# Redesigning a Two-Helix Minibinder Against a SMODS and SLOG-Associating 2TM Effector Domain

Target, from Motiliproteus, possibly one domain of the full protein: MNQHLSAFLKSEYQRNYRRFEDHYTKGESANNALKQAKASRIWIVGVLALLFSMHSEFYLGVGAGLIGAYFYQIVSAYMKRAQAEDVVEEVERWFKSKGVILQGKTAFLKDDDQLENPVDLFQDRIYQ

Starting binder, 88 residues: SKKLKKAAENVKDVLKIMADLLKKILDKKVKAGKISKKRAAKAKAVFDEDVQPILNFVDEIVKEDEEEEEEEEEEEEEEEEEEEEEDN

Here is the predicted structure of the unmutated complex.
Amino acid sequence: MNQHLSAFLKSEYQRNYRRFEDHYTKGESANNALKQAKASRIWIVGVLALLFSMHSEFYLGVGAGLIGAYFYQIVSAYMKRAQAEDVVEEVERWFKSKGVILQGKTAFLKDDDQLENPVDLFQDRIYQ
Amino acid sequence: SKKLKKAAENVKDVLKIMADLLKKILDKKVKAGKISKKRAAKAKAVFDEDVQPILNFVDEIVKEDEEEEEEEEEEEEEEEEEEEEEDN
């Protein structure tokens, strides 16, 4: 089980894994933000405030603000998730072309058919 | 009521203003090269899909109000008919 990666590419493996991990985390965070925003149904409060605006201009401002915040959260979270997923997929393809398969955040050598022997890309012993 | 219908129109106007603002923001990002045209279109589609539950909620409130007004008018007509029968 003493399989090795090229020491010539050590910095590239480590840099790409940091990039992958950063965007993987951003994607999960954005996905959770999207789910939380939709589950909150804060837009219901905003709509009720807008309907109550016939009593005060203050409720018009509050209602528009709540609906605006709701949609900002939804669209912003969607865009962040999509961008992060594009980067993760790009980096996964780079690793595959260099003999490494990513399952979740765990790296395996491509020759590990059963994905039983995870590798730590930051350990010097895996590089020659 | 007429006041409730007017308030419902205000909700729809707010949503239209937000749709127009989103389009302007997305167009600026596409022009700046920060997002593709395809991604901008999908973000707009996500917004449009999320608007529909809001419109449905508003329409339901207005519909329930109209049904309550119709029930009140029917009850008033029945009371007037009963009073006329008593005067006979």

Let's look at the site first. The target is the SMODS and SLOG-associating 2TM effector domain-containing protein, and the binder lies against its helices. Much of the target's surface here is oily: I44, V47, L48, L50, L51 and M54 on one stretch, then A64, I67, F71, V75 and M79 further along. W43, Y70 and Y78 add aromatic rings, K38 brings a positive charge, and E85 and D86 bring negative ones.

The binder meets this surface with two helices. On helix 1, K3, A7, V11, V14, M18 and L22 run from M54 to V75. On helix 2, R39 sits by D86, F47, D50 and V51 sit by F71, and F57 covers W43, I44, V47 and L48.

The structures and binding changes described here are plausible, but all of them are computed, not measured. Each candidate changes the incumbent, the best design so far, and replaces it only if it is predicted to bind better.

## 1. A7->L with F47->Y

The variant carrying A7->L and F47->Y behaves as a compromised binder in the predictions, so the starting design stays the incumbent. Before the change, the binder's small A7 sits against the target's L51, and its F47 lies on F71. Afterwards the model can't place either new side chain with confidence. Leucine is bulkier than alanine and tyrosine adds a hydroxyl to the ring, so either might disturb a close fit, and the pair can't tell us which does.

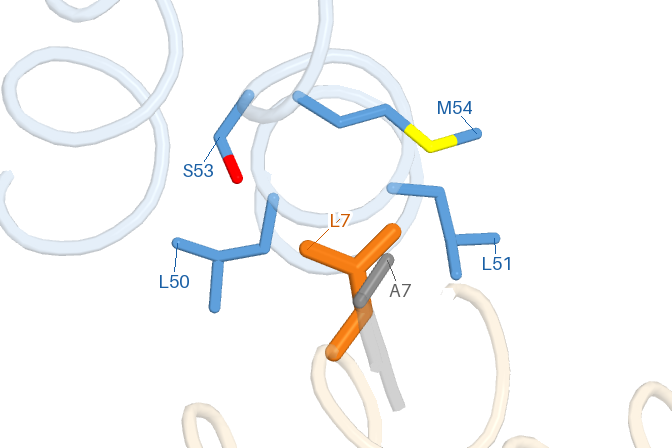
Close-up of A7->L near target residues L50, L51, S53 and M54, with the old side chain in gray, the new one in orange and the target in blue. Throughout, dashed lines are the polar contacts of just the one model drawn; the text goes by what most predictions agree on, which may be fewer bonds.

## 2. V14->N

As a result of V14->N, predicted affinity decreases, and the incumbent stands. V14, on helix 1, rests on the target's L50 and A64, an oily patch. With N14 in its place, the predicted position is no longer reliable. A likely reason is polarity: asparagine's amide gains little from nonpolar neighbors.

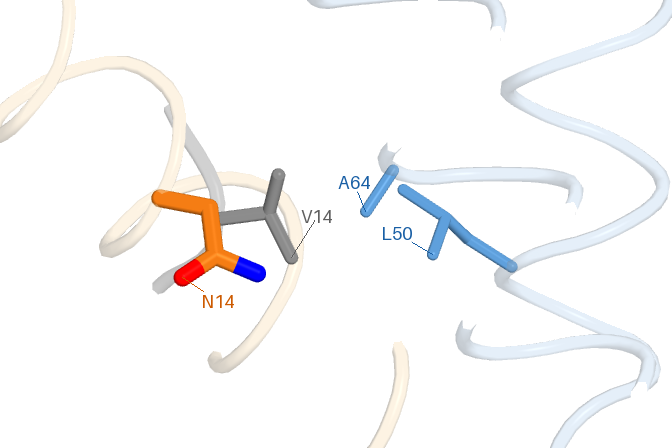
Close-up of V14->N with target residues L50 and A64.

## 3. N10->R

N10->R appears beneficial to binding, as modelled, and becomes the new incumbent. N10 only grazes the target's S53. R10 hydrogen-bonds to S53 twice over, once to its backbone and once to its side chain. Arginine is longer than asparagine, which probably helps it reach this polar spot in an otherwise oily stretch.

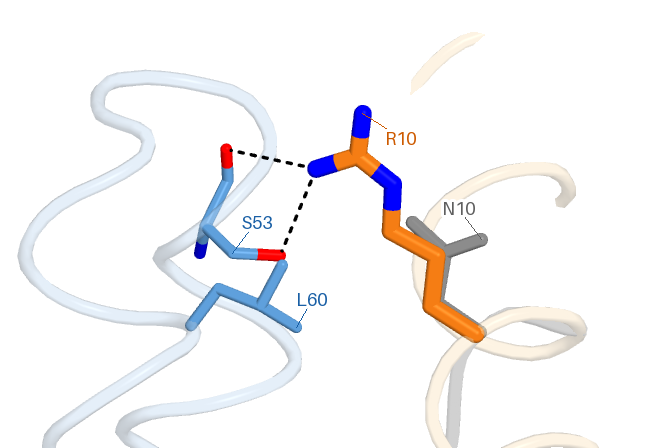
Close-up of N10->R with target residues S53 and L60.

## 4. F57->L with I61->V

F57->L and I61->V together on the binder: predicted binding is far down versus the incumbent, which stays. F57, on helix 2, covers W43, I44, V47 and L48 on the target, and I61 touches L51. Neither replacement settles into a dependable pose. Both mutations trim an oily side chain, so lost bulk is a fair suspect, but this candidate can't divide the blame between them.

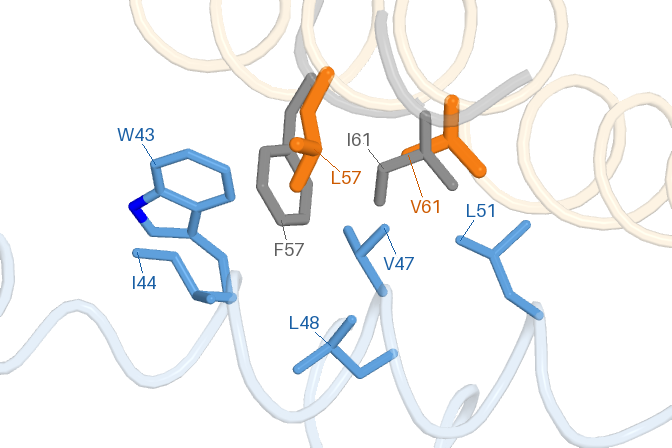
Close-up of F57->L and I61->V with target residues W43, I44, V47, L48 and L51.

## 5. L22->F

For the L22->F variant, the predicted binding affinity declines, and the incumbent is kept. Here the direct contact survives: both L22 and F22 sit against the target's V75. The losses appear elsewhere, where A7 leaves M54 and R10 drops its hydrogen bond to the backbone of S53. Perhaps the larger ring shifts the helix slightly, though the contacts alone don't prove it.

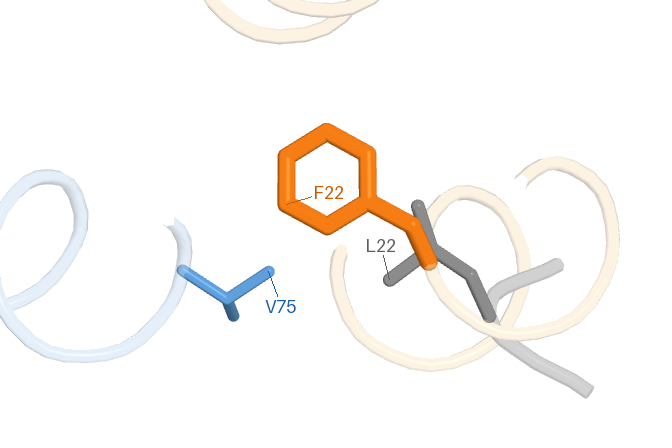
Close-up of L22->F with target residue V75.

## 6. A7->S with F47->E

The variant with A7->S and F47->E behaves as a badly compromised binder in the model, and the incumbent remains. S7 still meets L51 and hydrogen-bonds to its backbone, but A7's contact with M54 is gone. E47 holds no lasting contact with the target, where F47 had covered F71. L26 now touches M79 and R39 touches D86, while M18 loses I67. A charged group facing an aromatic, oily patch is a plausible cost, though the two mutations aren't separated.

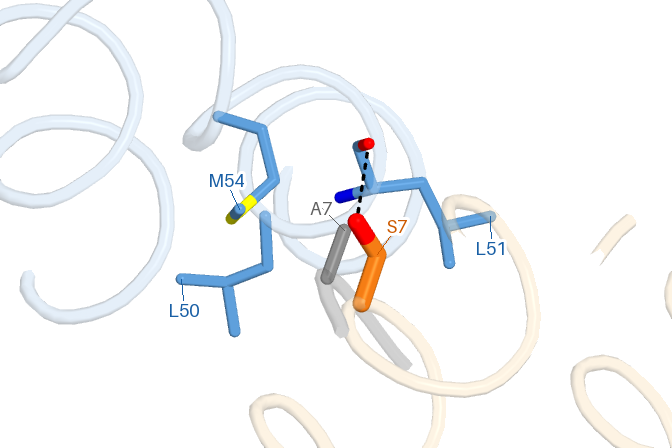
Close-up of A7->S with target residues L50, L51 and M54.

## 7. L4->I

As a result of L4->I, predicted affinity decreases, so the incumbent carries on. L4 rests against the target's M54, and I4 finds no stable partner. A7 also loses M54, R10 loses its hydrogen bond to the backbone of S53, and M18 loses A64. Leucine and isoleucine are equally oily and equal in size, so the difference probably lies in shape: isoleucine branches closer to the backbone.

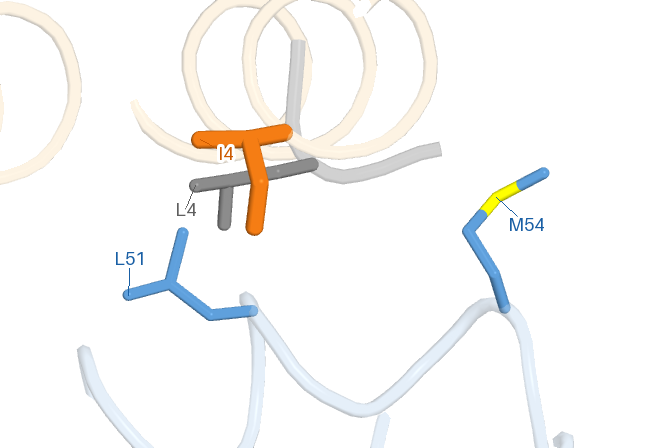
Close-up of L4->I with target residues L51 and M54.

## 8. V58->A

V58->A appears strongly detrimental to binding, by prediction, and the incumbent is unchanged. That is a large effect for a residue that merely brushes the target's V47. A58 has no well-defined pose at all. Alanine is smaller than valine, but so slight a starting contact doesn't account for a drop of this size.

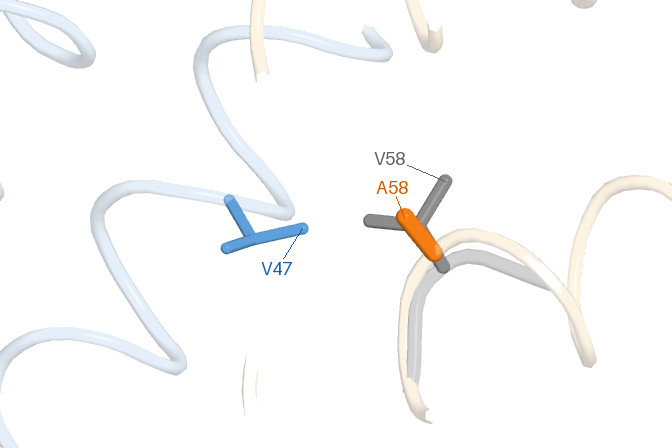
Close-up of V58->A with target residue V47.

## 9. F57->M

F57->M on the binder: predicted binding is far down versus the incumbent, which holds its place. Position 57 is back, this time alone. The phenylalanine spans W43, I44, V47 and L48, while the model is unsure where M57 goes. Methionine is oily and long, so greasiness by itself doesn't seem to be enough; the flat aromatic ring may be what matters.

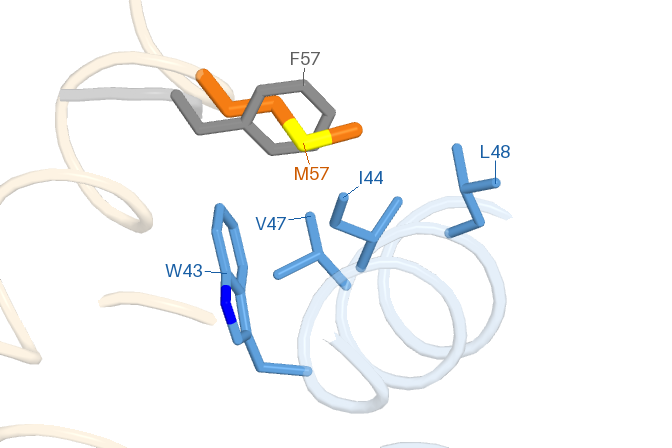
Close-up of F57->M with target residues W43, I44, V47 and L48.

## 10. R10->S

For the R10->S variant, the predicted binding affinity declines steeply, and the incumbent keeps R10. Both hydrogen bonds to the target's S53 vanish, and S10 makes no durable contact of its own. A7 loses M54, and V14 and M18 both lose A64. At the other end, L26 and K29 gain M79, and R39 gains a salt bridge with E85, yet the prediction still falls. Serine is probably too short to do arginine's job here.

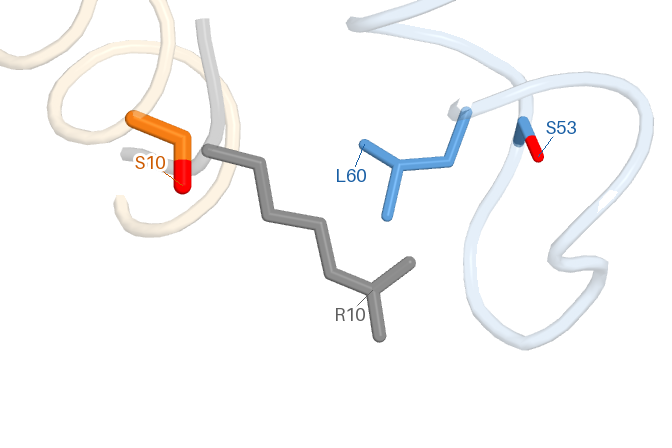
Close-up of R10->S with target residues S53 and L60.

## 11. F57->L

The variant F57->L, now without a partner, behaves as a severely compromised binder in the predictions, and the incumbent stays. L57 keeps V47 but gives up W43, I44 and L48, and M18 loses A64 as well. So the leucine is harmful in the model even when I61 is left alone. Its smaller, non-aromatic side chain likely can't cover what the ring covers.

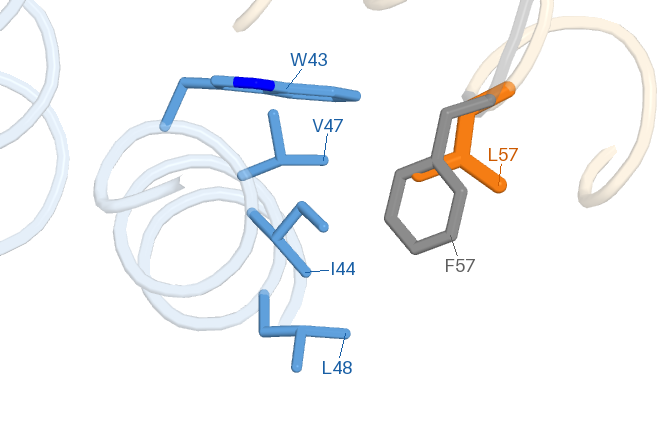
Close-up of F57->L with target residues W43, I44, V47 and L48.

## 12. V58->K

As a result of V58->K, predicted affinity increases, and this candidate becomes the incumbent. The contacts don't tell us why. K58 grazes the target's V47 just as V58 did, while A7 loses M54 and M18 loses A64. The gain is best taken as a computed result without a visible cause.

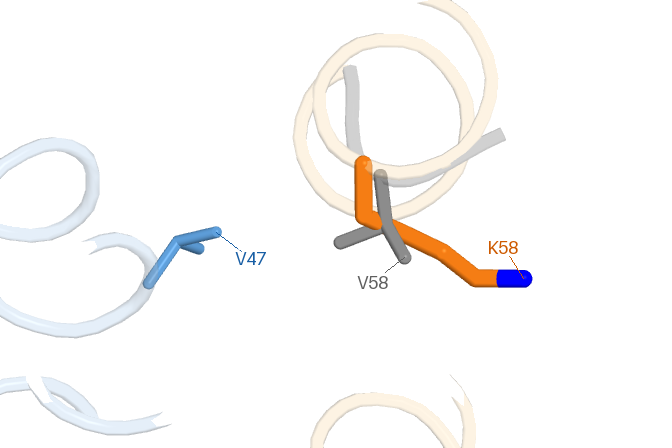
Close-up of V58->K with target residue V47.

## 13. I54->M

I54->M appears inconsequential for binding in the model, so the incumbent is retained. I54 touches W43 and F71 on the target; M54 keeps both and adds V47 and Y70. Around it, M18 regains A64, and D50 contacts and hydrogen-bonds to Y70. Methionine's longer, flexible chain may explain the wider reach, but more contacts don't bring a better prediction here.

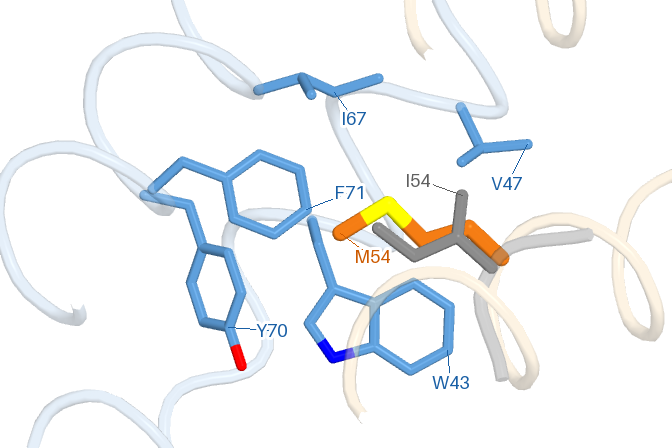
Close-up of I54->M on the binder with target residues W43, V47, I67, Y70 and F71.

## 14. L15->Q with F47->V

L15->Q and F47->V on the binder: predicted binding is far down versus the incumbent, which stays. Both original side chains, one from each helix, lie on the target's F71. Neither Q15 nor V47 is placed with any certainty. One mutation adds polarity and the other removes an aromatic ring, so both could weaken the cover over F71, and their shares remain unknown.

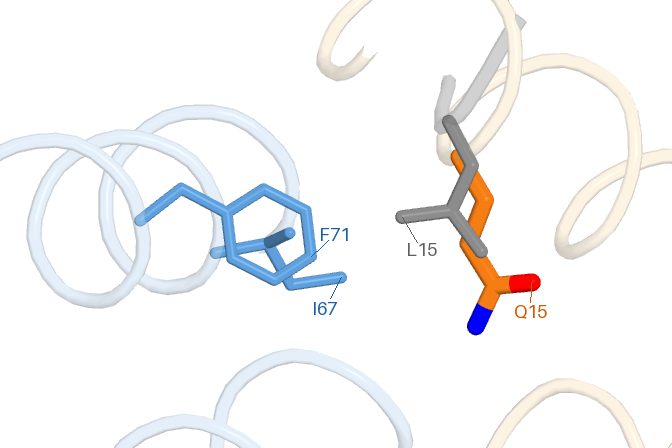
Close-up of L15->Q with target residues I67 and F71.

## 15. L22->Y with D50->M

For the variant with L22->Y and D50->M, the predicted binding affinity declines sharply, leaving the incumbent in place. L22 had rested on V75 and D50 on F71. The model finds no trustworthy position for Y22 or M50. Tyrosine is larger and more polar than leucine, which may not suit the space by V75, but the effect of M50 can't be teased out.

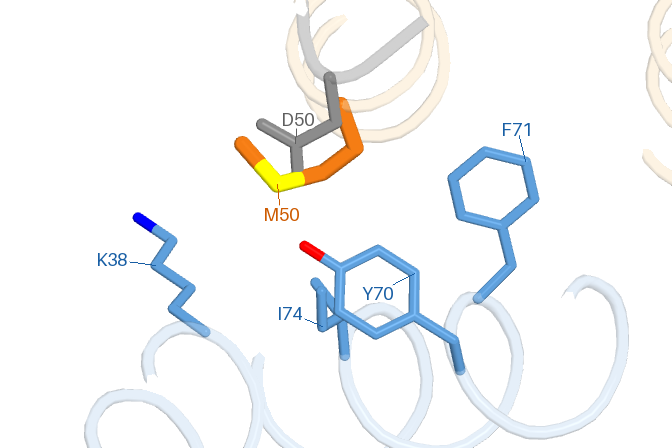
Close-up of D50->M with target residues K38, Y70, F71 and I74.

## 16. P53->D

The P53->D variant behaves as a binder equivalent to the incumbent, as predicted, and isn't carried forward. P53 sits against the target's W43, and D53 only skims it. Elsewhere the contacts trade places: V11 gains L51, L22 gains F71 and K29 gains M79, while M18 loses I67, and F47 and V51 both lose F71. Those exchanges may roughly cancel out.

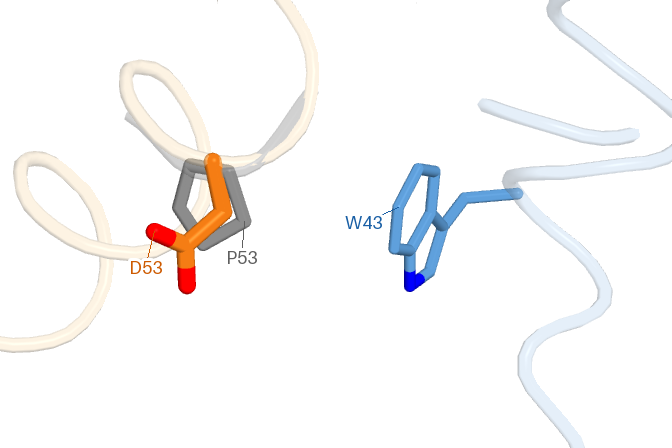
Close-up of P53->D with target residue W43.

## 17. M18->V with R39->Q

As a result of M18->V and R39->Q, predicted affinity holds, and the incumbent remains. M18 contacts I67 and G68; V18 moves to F71, while V14 picks up I67. R39 touches A82 and forms a salt bridge with D86. Q39 has no charge, but it still hydrogen-bonds to D86, which may soften the loss. Because the mutations come together, one could be masking the other.

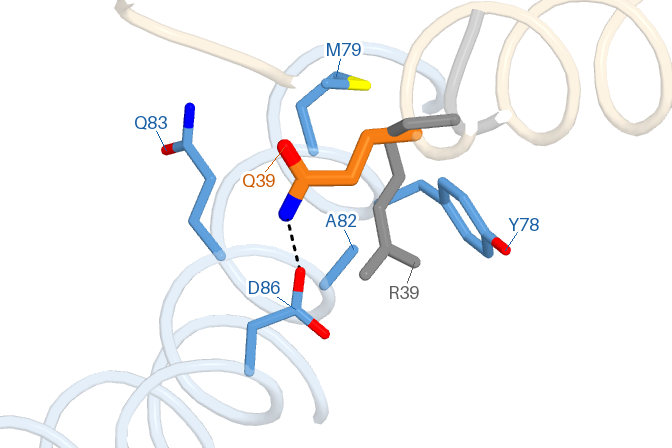
Close-up of R39->Q with target residues Y78, M79, A82, Q83 and D86.

## 18. A43->L

A43->L appears beneficial to binding, as computed, and becomes the incumbent. A43, on helix 2, touches only the target's Y78. L43 keeps Y78 and adds V75 and M79. K29 also gains M79, and R39 gains a salt bridge with E85. The simplest reading is size: a larger oily side chain covers more of an oily patch.

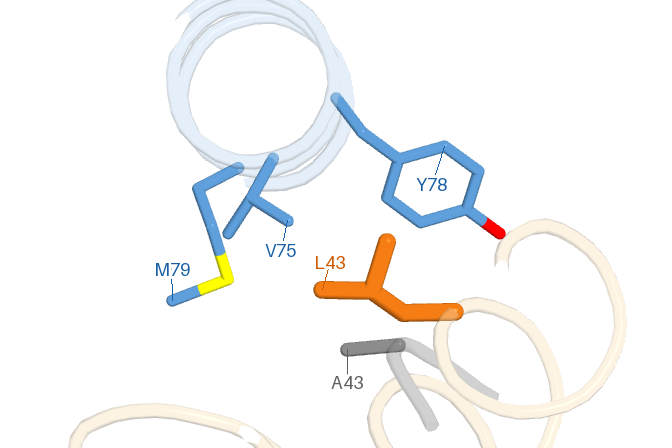
Close-up of A43->L with target residues V75, Y78 and M79.

## 19. M18->Y with D50->K

M18->Y and D50->K on the binder: predicted binding is up versus the incumbent, and the pair is carried forward. M18 had just skimmed G68; Y18 covers I67 and G68 and hydrogen-bonds to the backbone of A64. D50 had lain on F71; K50 keeps F71 and adds Y70 and K38. R39 also gains a hydrogen bond to Y78 through its own backbone. Lysine and K38 are both positive, so K50's benefit, if it has one, more likely comes from its length than from charge attraction. The pair doesn't show which mutation matters more.

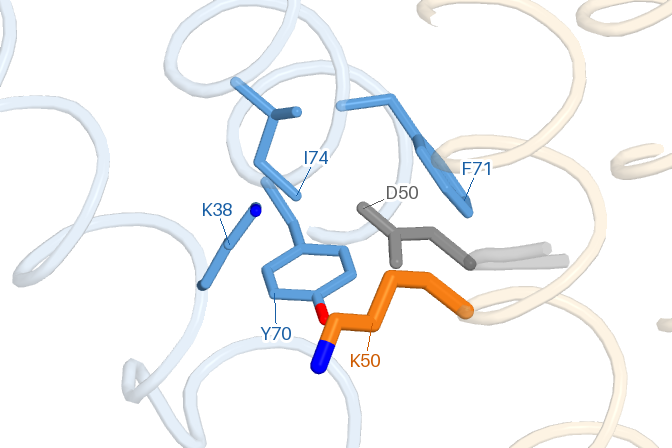
Close-up of D50->K with target residues K38, Y70, F71 and I74.

## The final design

The last incumbent is the best overall. It combines N10->R, V58->K, A43->L, M18->Y and D50->K, and it is predicted to bind far better than the starting design, through an interface the model places confidently.

Final binder: SKKLKKAAERVKDVLKIYADLLKKILDKKVKAGKISKKRAAKLKAVFDEKVQPILNFKDEIVKEDEEEEEEEEEEEEEEEEEEEEEDN

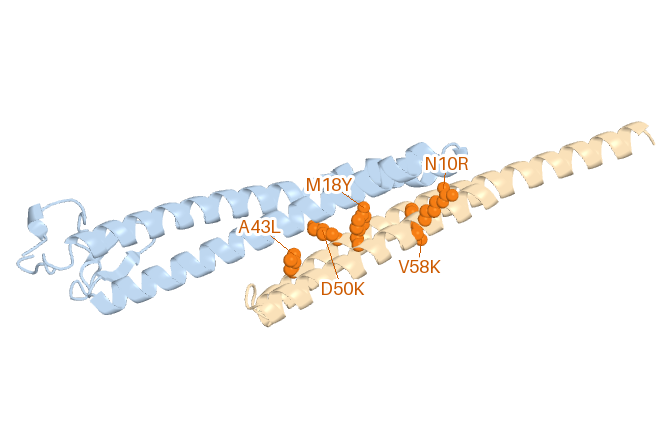
The whole final complex, with the target in pale blue, the binder in pale orange and the side chains that differ from the start as orange spheres.

## What this target wants from a binder

The predictions favor an oily binder face with a few well-placed polar contacts. The clearest anchor is position 57, where phenylalanine covers W43, I44, V47 and L48, and both leucine and methionine fall far short on their own. Position 10 favors arginine, which hydrogen-bonds to S53; asparagine and serine do worse.

Shape and size count along the oily stretches. Position 43 favors leucine over alanine, beside V75, Y78 and M79. Leucine is also preferred to isoleucine at position 4 and to phenylalanine at 22, and valine to asparagine at 14. Position 58 favors lysine over valine, and valine over alanine, for reasons the contacts don't reveal.

Other lessons are less certain. Y18 and K50 look good together, but neither is tested alone. Every replacement of F47 is predicted to hurt, yet each comes with a second mutation, so keeping the phenylalanine against F71 is the cautious choice. The same caution covers A7, L15 and I61. Positions 53 and 54 seem more tolerant. R39 pairs sensibly with E85 and D86, though glutamine held up alongside V18.

What the predictions advise against is shrinking F57, shortening R10, or putting a polar side chain at position 14 against L50 and A64. They also warn against judging by contact counts alone: I54->M gains contacts without a predicted benefit, and V58->K gains a predicted benefit without new contacts.